Researcher: The target is a DUF1801 domain-containing protein from the Terrabacteria group, possibly just one domain of it, and the binder is a 68-residue minibinder.

Target: MAAPTTVDEYMAALPPERRAAVEHLRQTVRAAAPEATETISYLMPAFRTHGQFLVSFAAFKNHYSLFPASEAVIEALGEALTPYLAGKGTIRFPADTPIPTAIVTKIVKVRLAENEARAASEEVGERPRIPARTHPSEV

Starting design: MSIKERIEELAEKVEEALEKLDRYGAGEMPVPEFIHFLEDLEDDDEEEVLEYLEELLKMLEKILEEAQ

In silico complex, binder last:
Amino acid sequence: MAAPTTVDEYMAALPPERRAAVEHLRQTVRAAAPEATETISYLMPAFRTHGQFLVSFAAFKNHYSLFPASEAVIEALGEALTPYLAGKGTIRFPADTPIPTAIVTKIVKVRLAENEARAASEEVGERPRIPARTHPSEV
Amino acid sequence: MSIKERIEELAEKVEEALEKLDRYGAGEMPVPEFIHFLEDLEDDDEEEVLEYLEELLKMLEKILEEAQ
Repeated sequence: MAAPTTVDEYMAALPPERRAAVEHLRQTVRAAAPEATETISYLMPAFRTHGQFLVSFAAFKNHYSLFPASEAVIEALGEALTPYLAGKGTIRFPADTPIPTAIVTKIVKVRLAENEARAASEEVGERPRIPARTHPSEV
Repeated sequence: MSIKERIEELAEKVEEALEKLDRYGAGEMPVPEFIHFLEDLEDDDEEEVLEYLEELLKMLEKILEEAQ
């Protein structure tokens, strides 16, 4: 009962009926964010771009969870997301219905844009500069 | 202790471990977003949630031990 270290291992541990849905999620994320790196974080499939967390998802008995539903994701999707929002910031897709590809794609693209904006801000934002002073080579 | 009470206990320990990992720069996800995910598990199958939290805590404690 080893913890999965790859998404392939994670899926191999799922019942067959859930593997297709998780593979669909995986492929949808990859298509929407081709530069994303894929890993297992905290026992779940997780994706990163620009050194930052993008999305993670997991299969449960009655649904598939995808997170985070950031403020930007909620704003961009509006009422289209409402049927799937759970509590504090998780998106849930019922296991008895097809996962809506277009909604997942838009979530991922909004998250990608957030990571791109953060990366651009970090390249411009420097810590405040201290006025130059004579720097002795000895310390 | 009921299974629900054990889930709450494990969730608290997981949150504590995640905050420590974050302080060491070893976190794999932003702590607030993952905590929201954990809180949203309350409507899931309790046995499934318990198993997940037990395995997660074991993993996090191992990582913390190695980070020190």

How does it sit?

Modeller: Binder helix 2 lies against the target's Met44, Phe60 and Phe67, while helices 1 and 3 and the first loop surround the target's Tyr42. Nothing here is measured: all structures and effects on binding are computed.

Researcher: What does Tyr52 to Asp do in binder helix 3?

Modeller: It is predicted to be very harmful, with no reliable pose. Tyrosine packs against the target's Leu43 and Met44 and hydrogen-bonds to the backbone of its Tyr42. Short, charged aspartate probably cannot replace that reach or nonpolar surface.

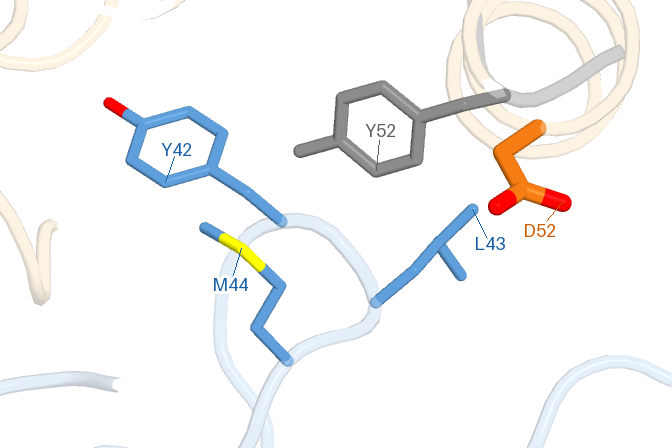
Tyr52 to Asp near Tyr42, Leu43 and Met44, with the old side chain gray, the new one orange and target residues blue. These views use one predicted model apiece and draw its polar contacts as dashes; the text follows the consensus of the predictions, so the two can differ.

Researcher: And His36 to Asn with Asp40 to Ser, in helix 2?

Modeller: This design is predicted to bind better and becomes the current lead. Asn36 keeps histidine's contact with the target's Lys88. Ser40 gives up aspartate's hydrogen bonds to the target's Lys88, Gly89 and Thr90, but keeps a backbone bond to its Arg92. Binder Phe37 also gains the target's Ser65. The helix may seat more comfortably, though neither mutation is isolated.

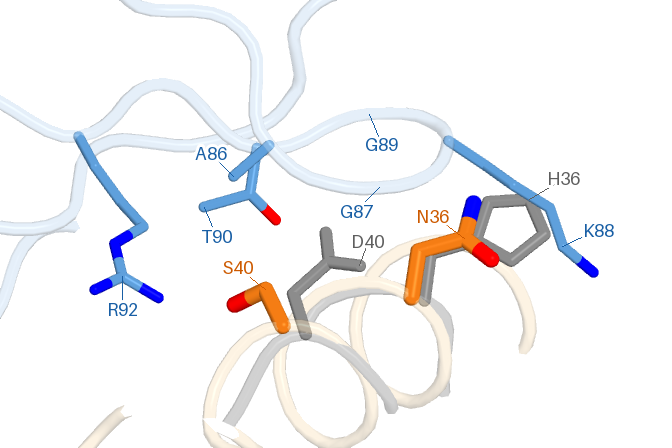
Asp40 to Ser and His36 to Asn near the target's Lys88, Thr90 and Arg92.

Researcher: What about Asp44 to Ser, in the loop after helix 2?

Modeller: It scores above the current lead and replaces it. Serine keeps the hydrogen bond to the target's His63 and drops the contact with its Phe60. A small, neutral group may suit this partly aromatic spot better than a charge.

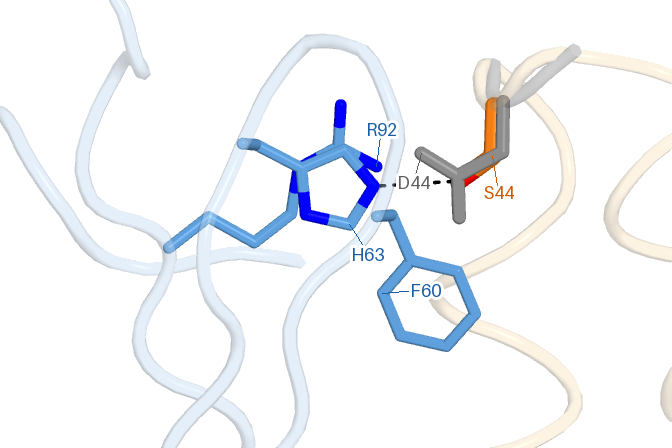
Asp44 to Ser near the target's Phe60, His63 and Arg92.

Researcher: Phe37 to Gly, in helix 2?

Modeller: That is a large predicted loss, leaving the binder's placement uncertain. The ring rests on the target's Met44, Phe60, Ser65 and Phe67. Glycine presumably leaves this largely hydrophobic patch uncovered and may loosen the helix.

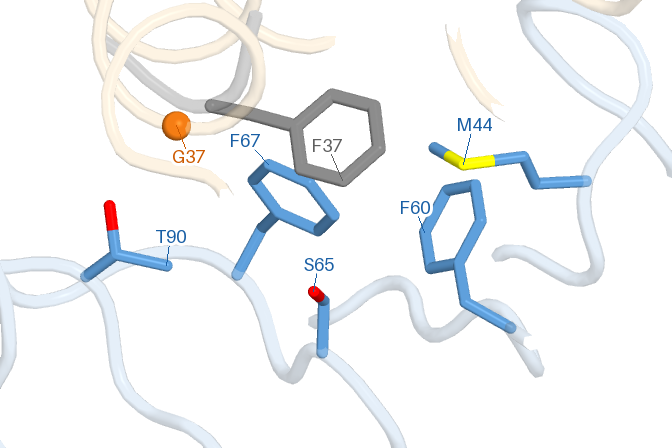
Phe37 to Gly near the target's Met44, Phe60 and Phe67.

Researcher: How do Tyr52 to Trp, Glu55 to Leu and Leu56 to Ile fare in helix 3?

Modeller: Together they underperform badly in silico. Trp52 reaches the target's Phe60 but loses its Leu43 and the bond to its Tyr42 backbone. Leu55 only grazes that Leu43, while Ile56 adds it and keeps Tyr42. Binder Glu28 also loses its bond to the target's Ser41. The missing hydrogen bonds may contribute, but no single mutation can be blamed.

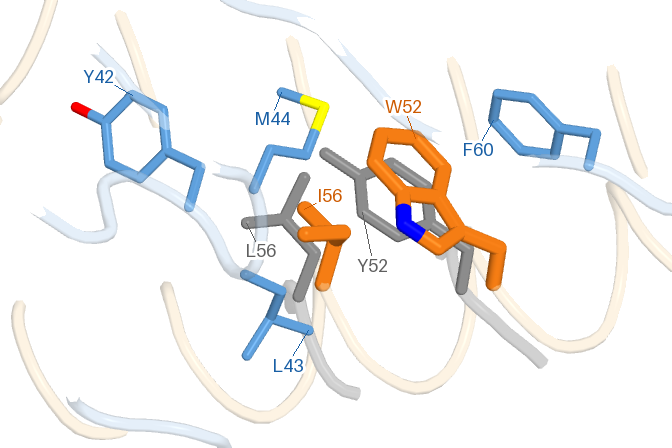
Tyr52 to Trp and Leu56 to Ile near the target's Tyr42, Leu43, Met44 and Phe60.

Researcher: Glu28 to Tyr in the first loop, with Glu55 to Thr?

Modeller: The pair is predicted to bind worse. Tyr28 spreads over the target's Thr39, Ala46, Phe47 and Arg48, abandoning glutamate's hydrogen bonds to its Ser41 and Tyr42. Thr55 still meets the target's Leu43. The added packing may not repay those polar contacts.

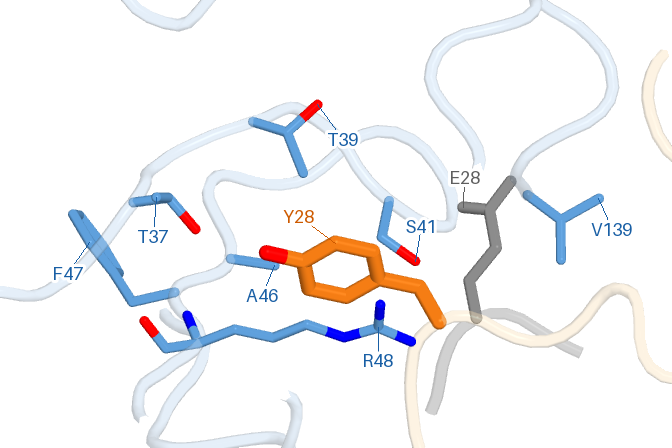
Glu28 to Tyr near the target's Thr39, Ser41, Phe47 and Arg48.

Researcher: Take Pro30 to Ser in that loop, Ser40 to Glu and Leu56 to Phe.

Modeller: They score far below the current lead, and no dependable pose emerges. In the current lead, these positions meet the target's Phe53, Thr90 and Tyr42, respectively. Lost proline rigidity or crowding from the larger side chains could be responsible.

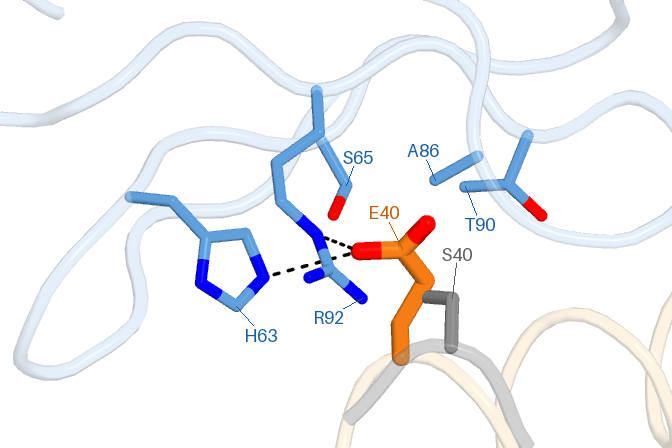
Ser40 to Glu near the target's Ala86, Thr90 and Arg92.

Researcher: What if Phe34 and Phe37 in helix 2 both go to His, with Leu56 to Arg?

Modeller: The predicted loss is severe, and the docking is unresolved. Both phenylalanines cover the target's Met44 and Phe67, and Leu56 leans on its Tyr42. Polar rings and a charge are probably poor partners for that greasy surface.

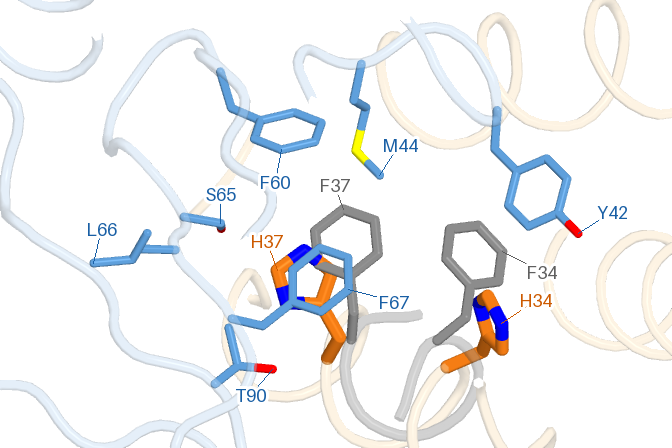
Phe37 to His and Phe34 to His, overlaid on the current lead's pose, near the target's Met44, Phe60 and Phe67.

Researcher: Glu28 to Tyr with Phe34 to Ile?

Modeller: This underperforms in silico. Tyr28 again forfeits the bonds to the target's Ser41 and Tyr42. Ile34 keeps that Tyr42 but loses the target's Met44 and Phe67, perhaps lacking the ring's reach. Either mutation could contribute.

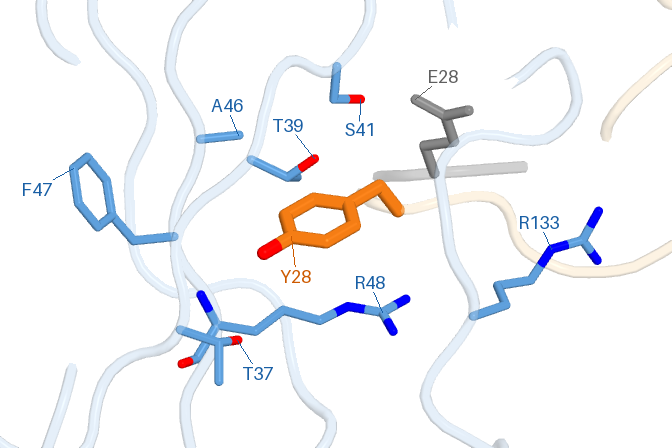
Glu28 to Tyr near the target's Ser41, Ala46, Phe47 and Arg48.

Researcher: Gly27 to Ile in the first loop, Phe37 to Tyr and Leu56 to Asp?

Modeller: The design is predicted to bind much worse, without a trustworthy pose. Gly27 only brushes the target's Tyr42, and isoleucine might strain the loop. The other mutations bring a hydroxyl and a charge to nonpolar contacts, so the cause stays open.

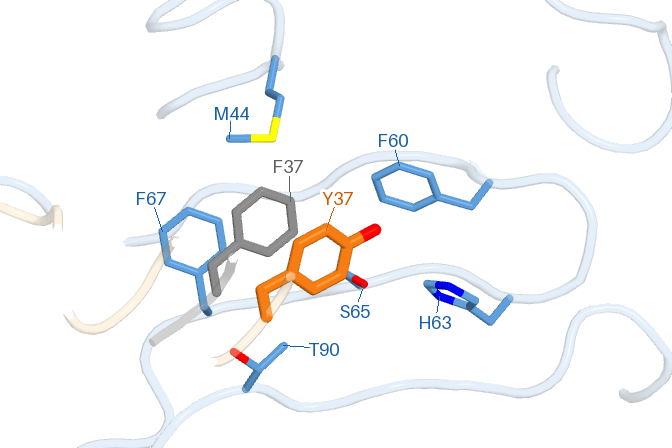
Phe37 to Tyr, overlaid on the current lead's pose, near the target's Phe60, Ser65 and Phe67.

Researcher: Glu33 to Ile in helix 2, with Glu55 to Lys?

Modeller: These are predicted to be harmless but no real help, so the current lead stays. Ile33 adds the target's Phe53 and Phe67 to glutamate's contact with Pro68. However, binder Phe34 loses that Phe67, and Lys55 hardly reaches the target's Leu43. Gains and losses may cancel.

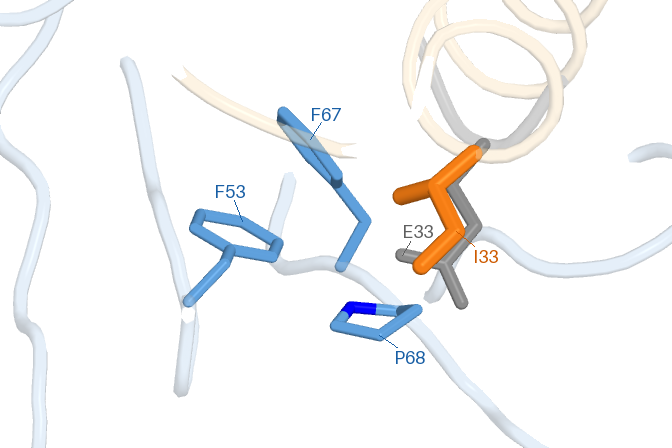
Glu33 to Ile near the target's Phe53, Phe67 and Pro68.

Researcher: Glu28 to Leu, Pro30 to Lys and Phe37 to Glu?

Modeller: A heavy predicted loss follows, with no settled placement. Leucine lacks glutamate's polar tip for the target's Ser41, while the other mutations put charges where nonpolar rings met its Phe53 and Phe60. Any of these could contribute.

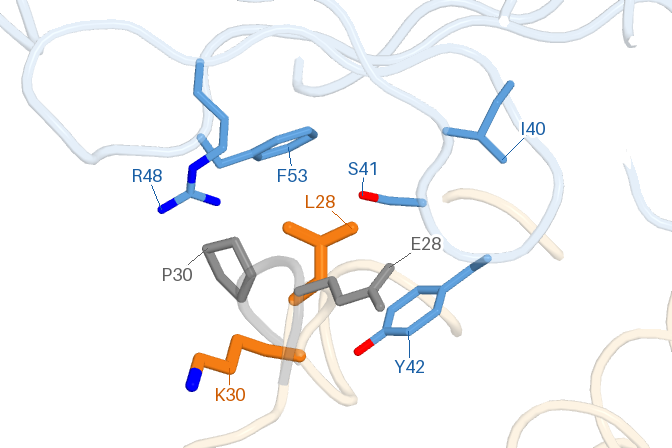
Glu28 to Leu and Pro30 to Lys, overlaid on the current lead's pose, near the target's Ser41, Tyr42 and Phe53.

Researcher: Ser44 to Tyr, with Glu51 to Tyr in helix 3?

Modeller: This scores well below the current lead. Tyr44 keeps the bond to the target's His63 and adds its Phe60, Ser65 and Arg92. Position 51, previously without a steady partner, meets the target's Met1. Yet binder Glu28 loses its bond to the target's Ser41, so the bulk may disturb the fit elsewhere.

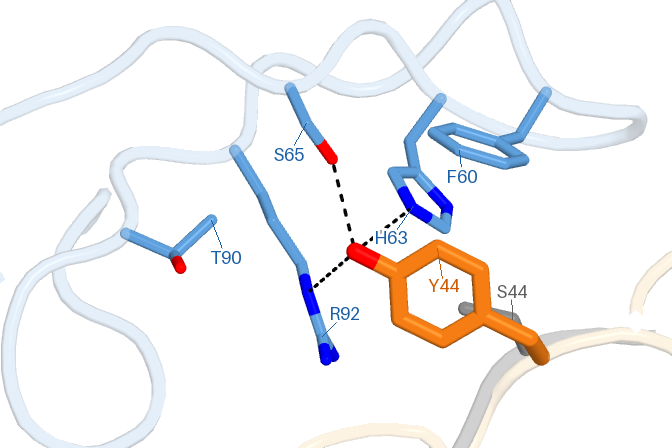
Ser44 to Tyr near the target's Phe60, His63, Ser65 and Arg92.

Researcher: Glu8 to Lys in helix 1, Met29 to Ile in the first loop and Met59 to Val in helix 3?

Modeller: The combination outperforms in silico and becomes the current lead. Ile29 keeps the target's Tyr42, Phe53 and Phe67 and adds its Ser41. Val59 keeps the target's Leu43 but leaves Tyr42, and position 8 has no steady partner either way. Branched side chains may fit with less flexibility than methionine, but the credit cannot be divided.

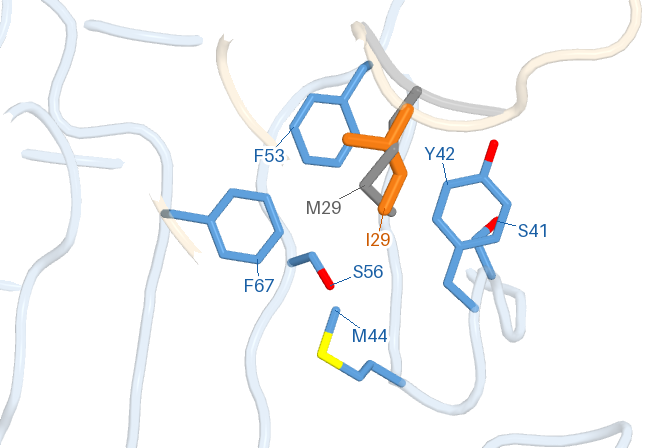
Met29 to Ile near the target's Ser41, Tyr42, Phe53 and Phe67.

Researcher: Leu21 to His in helix 1, Phe37 to Gly, and Asp45 to Glu in the second loop?

Modeller: They are predicted to be highly harmful, and the binder shifts. His21 loses leucine's faint contact with the target's Tyr42. Glu45 trades a salt bridge with the target's Lys61 for one with its Arg92. Gly37 leaves the hydrophobic patch bare, which could suffice, given its earlier result alone.

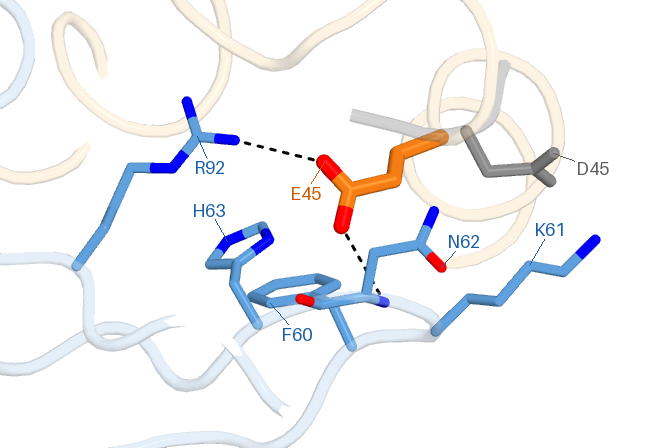
Asp45 to Glu near the target's Lys61, Asn62, His63 and Arg92.

Researcher: And Leu21 to Met alone?

Modeller: It is predicted to bind worse. Methionine sits against the target's Tyr42, which leucine only skims, so the contacts don't explain the loss.

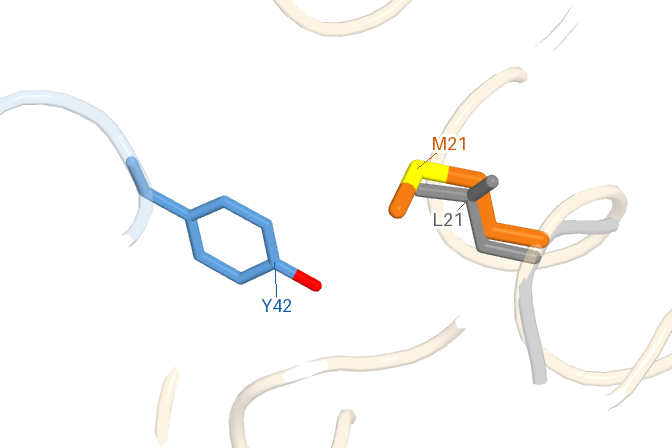
Leu21 to Met near the target's Tyr42.

Researcher: Which design is best overall?

Modeller: The one carrying Glu8 to Lys, Met29 to Ile, His36 to Asn, Asp40 to Ser, Asp44 to Ser and Met59 to Val. It is predicted to bind far better than the start, with a confidently modelled interface.

Final design: MSIKERIKELAEKVEEALEKLDRYGAGEIPVPEFINFLESLEDSDEEEVLEYLEELLKVLEKILEEAQ

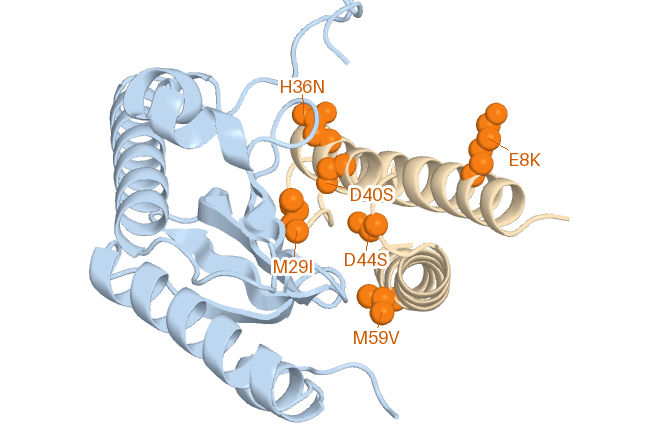
The final complex, with the target pale blue, the binder pale orange and side chains that differ from the start as orange spheres.

Researcher: What does this target want from a binder?

Modeller: The predictions favor binder Phe37 and Phe34 over the hydrophobic patch formed by the target's Met44, Phe60 and Phe67, and binder Tyr52 combining packing with a hydrogen bond to the target's Tyr42 backbone. Phe37 and Tyr52 have the clearest support, from single mutations. Around that Tyr42, the predictions favor nonpolar Ile29 and Leu56, with Glu28 bonding to the target's Ser41, and Leu21 over methionine. At the polar edge near the target's His63 and Arg92, they favor small, neutral serine at binder position 44 and, less certainly, 40.

They argue against stripping the aromatic side chains, putting charges on the hydrophobic contacts, or adding bulk merely to touch more of the target.